# Tuning a helical minibinder against a winged helix-turn-helix domain

The surface this binder covers is a patch of short strands and neighbouring loops on a winged helix-turn-helix domain-containing protein from Micromonospora. The binder has 94 residues and meets the patch with helices 2 and 3. All structures and binding effects described here are computed, not measured.

Target: MPAQTKTDKLMSAIRDRIAKGEFGPGDKLPSGTEMIDQYGVSRITVRMAMERLKASGEVESIPGSGYYVSD

Starting binder: SAARWRRLEREIERLIELARRRPGTAPEVLELLVNLARAARQVAEKIEAGDPILVAYHARRYRRNLRKLAEASRGEDPVLRRLIQSHYRRVMGQ

Computed backbone of the complex, before any changes:
Amino acid sequence: MPAQTKTDKLMSAIRDRIAKGEFGPGDKLPSGTEMIDQYGVSRITVRMAMERLKASGEVESIPGSGYYVSD
Amino acid sequence: SAARWRRLEREIERLIELARRRPGTAPEVLELLVNLARAARQVAEKIEAGDPILVAYHARRYRRNLRKLAEASRGEDPVLRRLIQSHYRRVMGQ
Repeated sequence: MPAQTKTDKLMSAIRDRIAKGEFGPGDKLPSGTEMIDQYGVSRITVRMAMERLKASGEVESIPGSGYYVSD
Repeated sequence: SAARWRRLEREIERLIELARRRPGTAPEVLELLVNLARAARQVAEKIEAGDPILVAYHARRYRRNLRKLAEASRGEDPVLRRLIQSHYRRVMGQ
């Protein structure tokens, strides 16, 4: 099995927190800065993870406000 | 106004109660109703916080879920379907 990237690990962590009910539809996710601090990843890794979660329909971006859990 | 949106939340909560008493309610219908109540509460909260961008965002979420609910309700019992359609017309037609 191929090794998980830092992007894959961040995506899985966010998905787990959503699945556990920590974040529900319409809730704001941690900021990019908070994710860097919480997960020890680069800003580019956060951006890539959020872009993939947006593409899958799991997250929405609100400019100037952050990332939100989709319905 | 925030009061209007909290009234919409209460109306949806009553629909949730009705739907839960019915053993045949589709899980999708219950999920949509729960999401509607959540969105209405979030609109009211963002009005009270003075955040018009998030007010618009959550109001748009409410309308999207309501359209999906109206479509999904076509297979539900006539009482629940009629109440959902009436709510839809009142919110979306005005």

The target's strands present E60, I62 and Y68, while its loops present G24 to D27 and D71. Edits always name binder residues. Each mutant is built on, and compared with, the best design so far, called the incumbent.

## The Y68 edge and the helices behind it

Q: Binder L54 rests against target Y68, while Q85 in helix 4 has no lasting target contact. Is L54R+Q85L predicted to bind worse than the incumbent?

A: Yes, far worse. No reliable docked arrangement emerges, and the pair alone cannot show which edit is responsible.

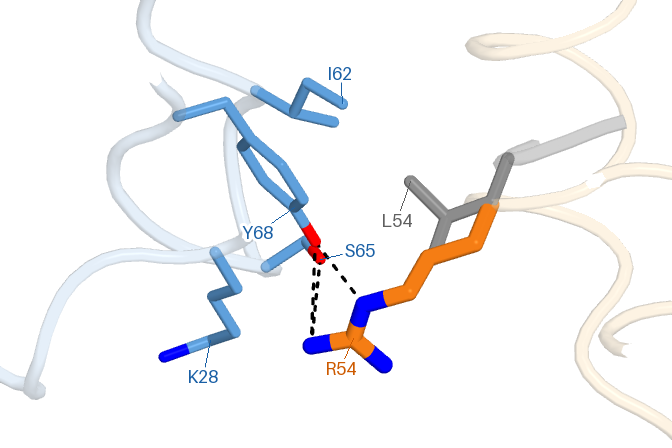
L54R near target K28, I62, S65 and Y68, with the old side chain gray, the new one orange and target residues blue. In every panel, a dashed line is a polar contact in that particular model; the description keeps to bonds found in a majority of the models.

Q: Binder K46 (helix 2) and E71 (helix 3) both lack steady target contacts. What does K46A+E71A do to complex formation?

A: It is predicted to favour it, and this mutant becomes the incumbent. Neither alanine engages the target. Alanine suits helices, so the benefit may lie in the binder's own fold.

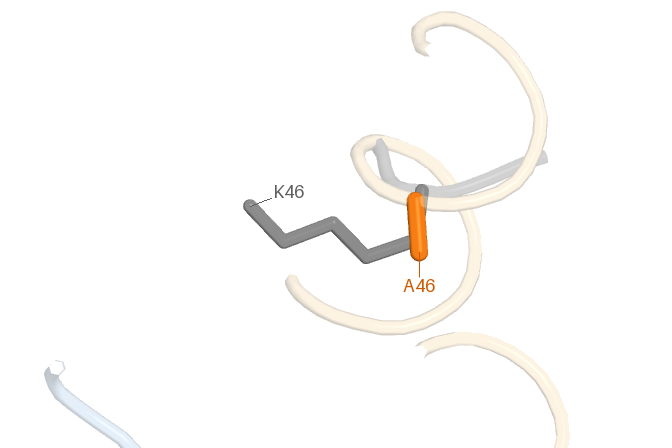
K46A, with no target residue close enough to draw.

Q: Binder R4, in helix 1, does not engage the target. Should R4Y go into affinity maturation?

A: It is optional; predicted binding is about the same, and the incumbent stays. The tyrosine finds no partner, although binder R64 adds a salt bridge to target D71.

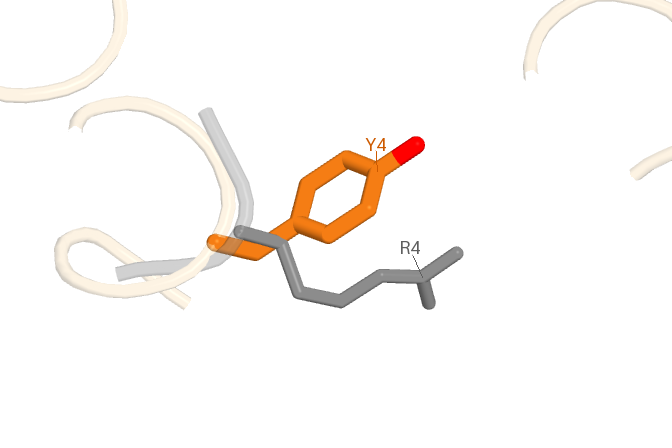
R4Y, with no target residue nearby.

Q: Is L54R alone, replacing the leucine against target Y68, predicted to weaken binding?

A: No, it is about equivalent and is not kept. Arginine hydrogen-bonds to Y68, perhaps compensating for the lost packing, and binder R64 again reaches target D71.

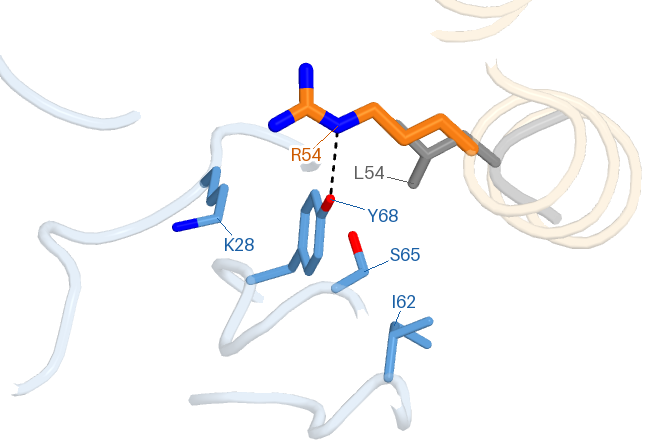
L54R beside target K28, I62, S65 and Y68.

## Helix 3 and the supporting scaffold

Q: Binder L54 leans on target Y68, and R61 of the same helix pairs with target D71. How does L54R+R61F affect complex formation?

A: It is predicted to be strongly disfavoured, with no dependable pose. Since L54R alone is tolerated, suspicion falls on phenylalanine, which cannot supply a charge to match D71.

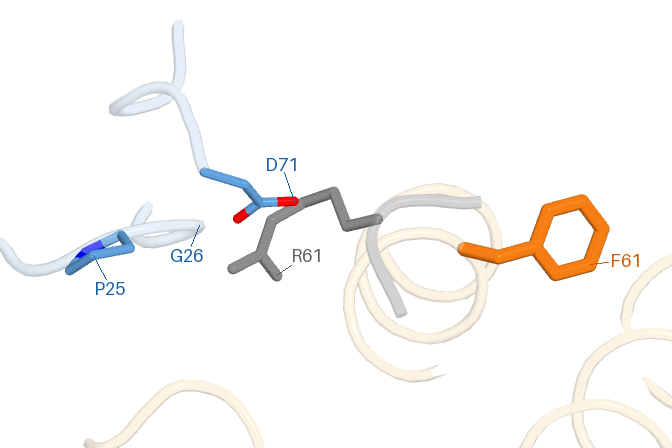
R61F near target P25, G26 and D71.

Q: Binder Y57 lies across target E60, I62 and Y68 and hydrogen-bonds to E60; L54 also touches Y68. Should L54S+Y57H advance?

A: No; it is predicted to undermine binding. Serine hydrogen-bonds to Y68 and histidine keeps I62 and Y68, but lets go of E60. Binder R64 gains target D71, while binder N35 leaves target P25. The smaller side chains probably cover the strands less well.

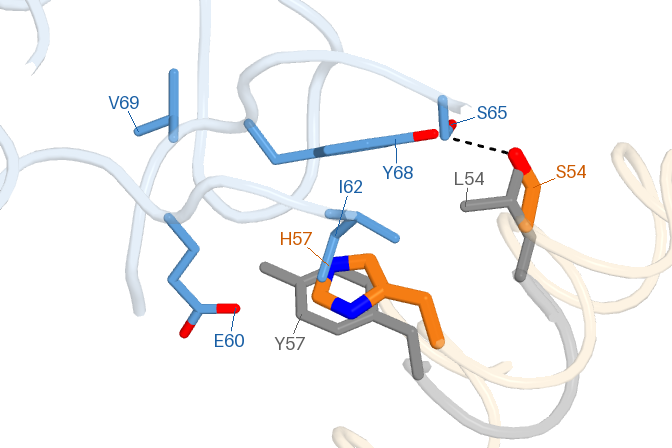
Y57H and L54S against target E60, I62, S65, Y68 and V69.

Q: Binder V43 (helix 2) and I84 (helix 4) hold no steady target contact. Is V43A+I84V a worse binder in the model?

A: No, it is roughly equal, so the incumbent stands. Both trimmed side chains stay out of the interface.

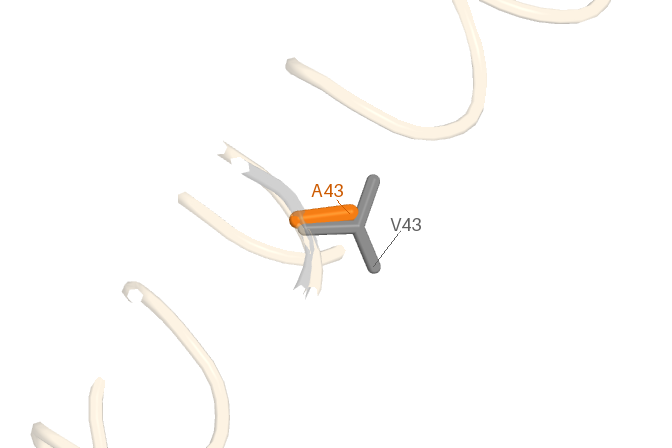
V43A, with no target residue within drawing range.

Q: What does Q85L alone, at a binder position without target contacts, do to complex formation?

A: It is predicted to leave it essentially unaffected and is not adopted. Leucine gains no partner, and binder N35 slips off target P25. Each half of L54R+Q85L is thus tolerated separately on this incumbent.

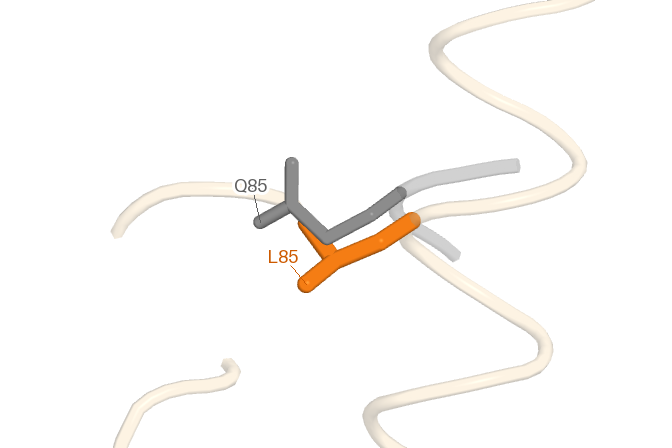
Q85L, with no target residue nearby.

Q: Binder G93 sits in the terminal loop, with no stable target contact. Should G93S go forward?

A: It is optional; modelled binding is about unchanged, and glycine stays. Serine does not engage the target either.

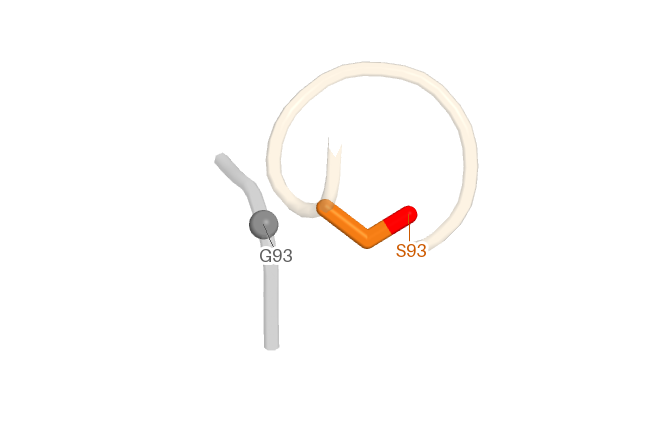
G93S, with no target residue close enough to show.

## The P25 loop and the Y68 edge

Q: Binder Q42, in helix 2, packs against target G26 and hydrogen-bonds to D27 and the P25 backbone. Is Q42M predicted to bind worse?

A: Yes, much worse, and the complex is no longer placed with confidence. Methionine is of similar size but lacks the amide, which suggests that this loop needs hydrogen bonds.

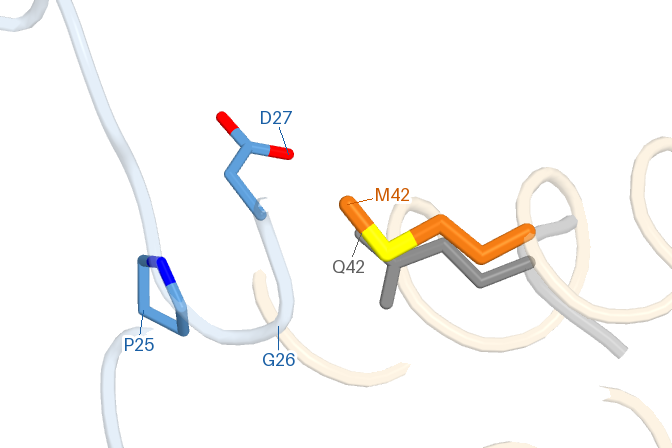
Q42M facing target P25, G26 and D27.

Q: Binder R38 (helix 2) covers target G24 and P25, hydrogen-bonds to the P25 backbone and forms a salt bridge with D27. In helix 3, I53 grazes target I62 and L54 meets Y68. What is the effect of R38K+I53L+L54F?

A: Complex formation is predicted to be heavily disfavoured, leaving no trustworthy pose. Lysine keeps the charge but may not reproduce arginine's hydrogen bonding; the other edits could also be responsible.

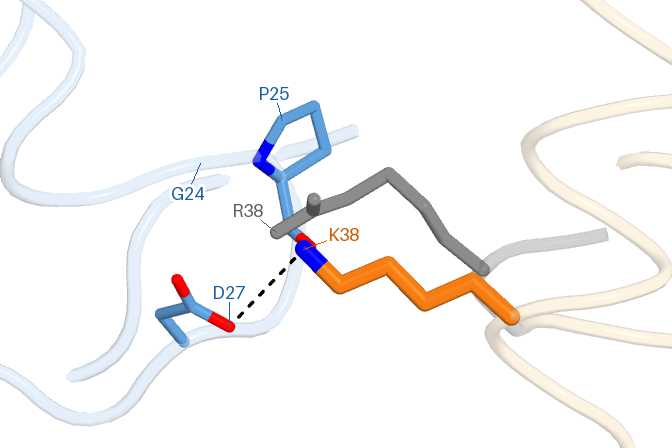
R38K near target G24, P25 and D27.

Q: Binder L54 contacts target Y68, whereas V43 and Q85 have no steady partners on the target. Should V43A+L54R+Q85L advance?

A: Yes; it is predicted to boost binding and becomes the incumbent. R54 hydrogen-bonds to Y68, A43 and L85 remain outside the interface, and binder N35 loses its packing on target P25.

The contacts do not explain the gain. L54R+Q85L fares very badly on the starting binder but helps alongside alanines at 43, 46 and 71, so its effect appears to depend on context.

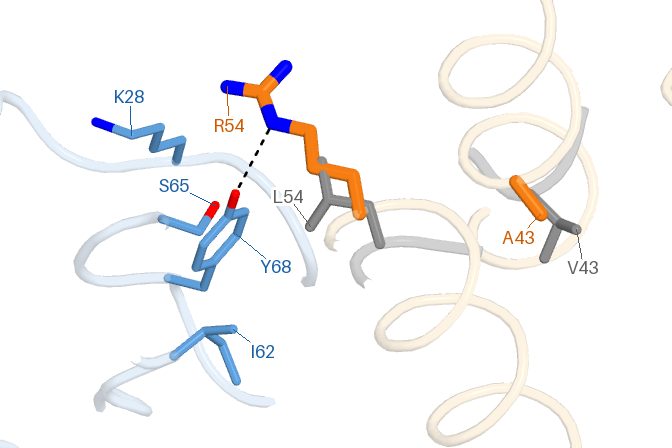
L54R and V43A, shown with target K28, I62, S65 and Y68.

## Helix 3, from D71 to the P63 turn

Q: Binder R61 touches target G26 and pairs with D71, which also hydrogen-bonds to binder N65 in helix 3. Is R61L+N65A expected to bind worse?

A: Yes, by a wide margin, with no convincing docking. Both replacements are nonpolar, probably leaving the D71 carboxylate short of partners.

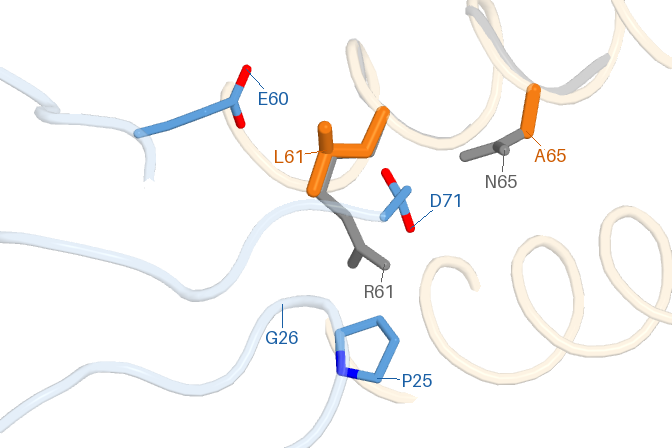
R61L and N65A laid onto the earlier design's pose, near target P25, G26, E60 and D71.

Q: Binder Y57 spans target E60, I62 and Y68, and R61 spans G26 and D71. What follows from Y57K+R61I?

A: Complex formation is predicted to suffer greatly, and the pose becomes uncertain. Losing the aromatic ring, the salt bridge or both could explain it.

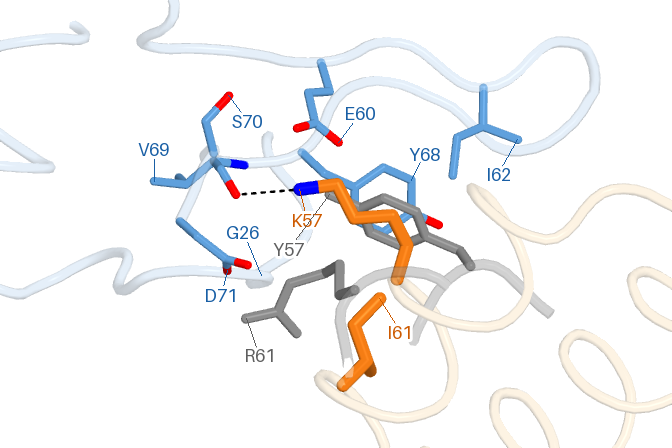
Y57K and R61I with target G26, E60, I62, Y68, V69, S70 and D71.

Q: Binder N35 (helix 2) brushes target P25 and D71, and I53 skims target I62 through S65. Should N35V+I53N go into maturation?

A: No; it is predicted to undermine binding severely. Valine only grazes D71, asparagine hydrogen-bonds to the target's P63 backbone, and binder R61 comes off target G26. The new bond may not repay the cost of taking a polar group out of water, though neither edit is tested alone.

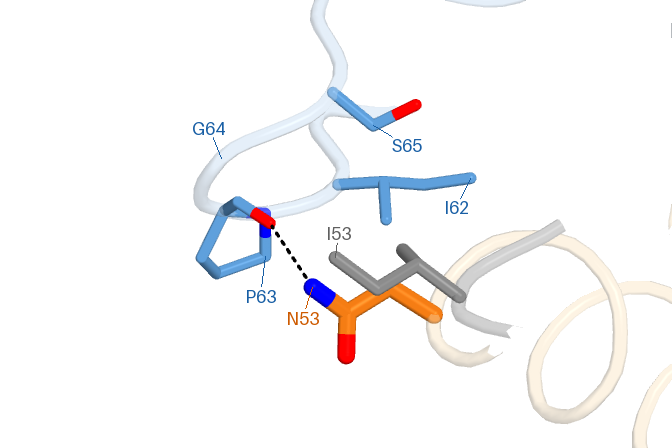
I53N beside target I62, P63, G64 and S65.

## Helix 2 and the target's acidic side chains

Q: Binder R38 and Q42 hold the target loop from G24 to D27, while R64 in helix 3 pairs with target E60. Is R38Y+Q42N+R64K predicted to be the weaker binder?

A: Yes, far weaker, without a credible pose. Tyrosine removes a charge and asparagine shortens the amide's reach, but their shares cannot be separated from that of R64K.

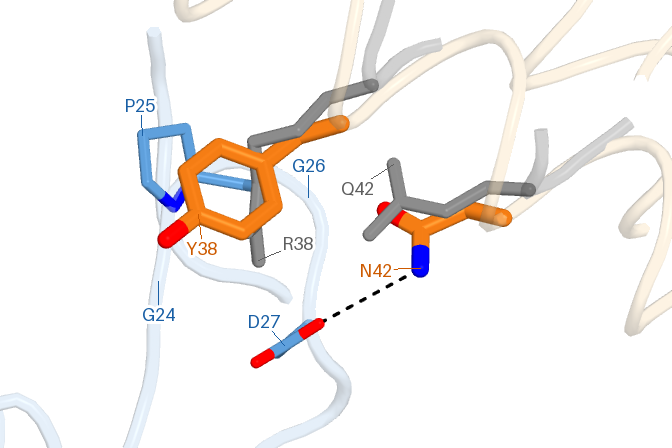
R38Y and Q42N facing target G24, P25, G26 and D27.

Q: Binder Q42 engages target P25, G26 and D27, I53 lightly touches I62 through S65, and N65 hydrogen-bonds to D71. How does Q42R+I53L+N65D affect complex formation?

A: It is predicted to be strongly disfavoured, and no clear pose remains. Aspartate could repel D71, and arginine may be too long for glutamine's place.

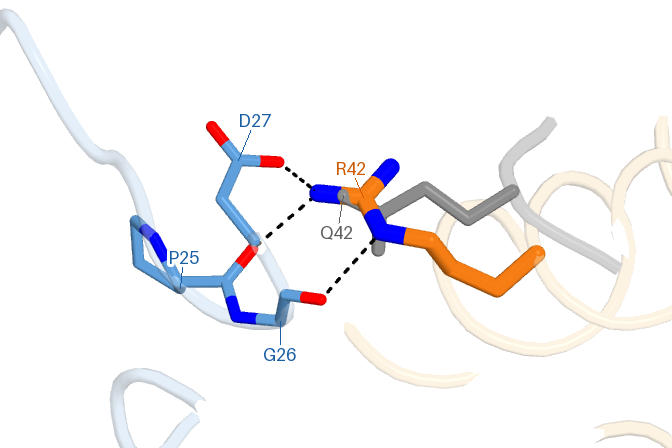
Q42R near target P25, G26 and D27.

Q: Binder R38 lies over target G24 and P25, bonding to the P25 backbone and to D27. Should R38D advance?

A: No; predicted binding falls sharply, with no reliable docking. This single edit shows that the position matters. Aspartate is short, cannot donate the hydrogen bond and probably repels D27.

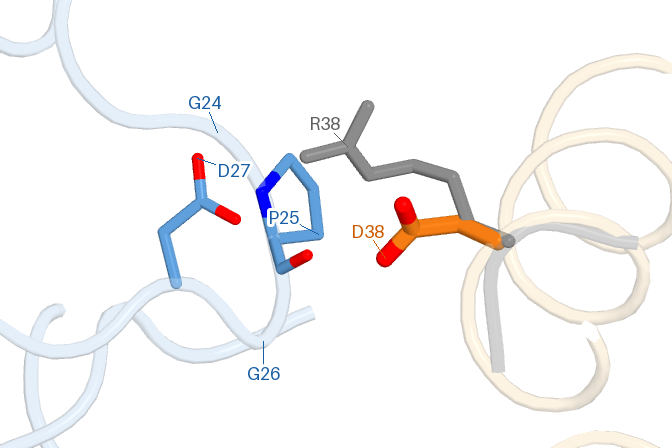
R38D laid onto the earlier design's pose, with target G24, P25, G26 and D27.

Q: Binder E31, early in helix 2, has no persistent target contact. Is E31R predicted to bind worse?

A: No, it is better and becomes the incumbent. Arginine just reaches target D71, so a more favourable charge near that acid is a plausible reason. The gain comes even though binder R54 now sits close to the positively charged target K28.

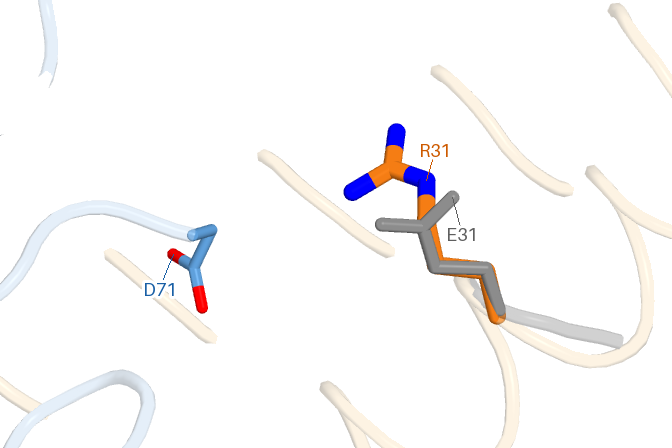
E31R near target D71.

## What this target wants

The best design carries E31R+V43A+K46A+L54R+E71A+Q85L. It is predicted to bind far better than the start, with a confidently modelled interface.

Final binder: SAARWRRLEREIERLIELARRRPGTAPEVLRLLVNLARAARQAAEAIEAGDPIRVAYHARRYRRNLRKLAAASRGEDPVLRRLILSHYRRVMGQ

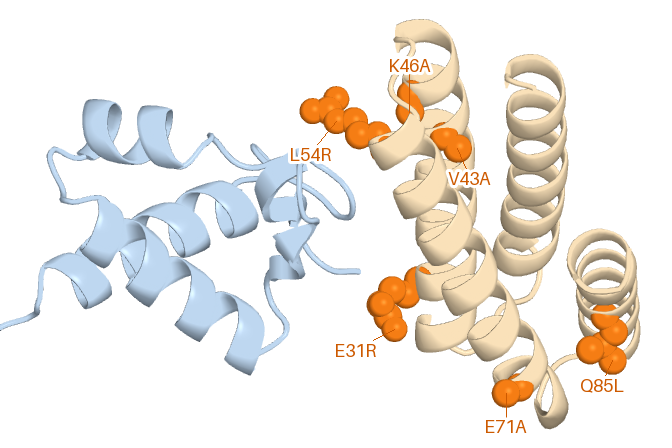
The final complex, with the target pale blue, the binder pale orange and side chains that differ from the start as orange spheres.

The predictions favour arginine at binder position 38 and glutamine at 42, offering hydrogen bonds to the target's P25 backbone and D27. Single edits support both choices. On the strands they favour tyrosine at 57, which covers target I62 and Y68 while bonding to E60. Position 54 accepts leucine or arginine beside Y68.

Around target E60 and D71 they favour positive or polar partners: binder R61, R64 and N65, with R31 at the rim. Apart from R31, that evidence comes from combined edits, as does the case for keeping binder N35 and I53.

The predictions argue against acidic side chains facing D27 or D71, and against nonpolar replacements at 42 and 61. The gains leave the central contacts intact and come from the rim and scaffold, where edits are best judged in combination.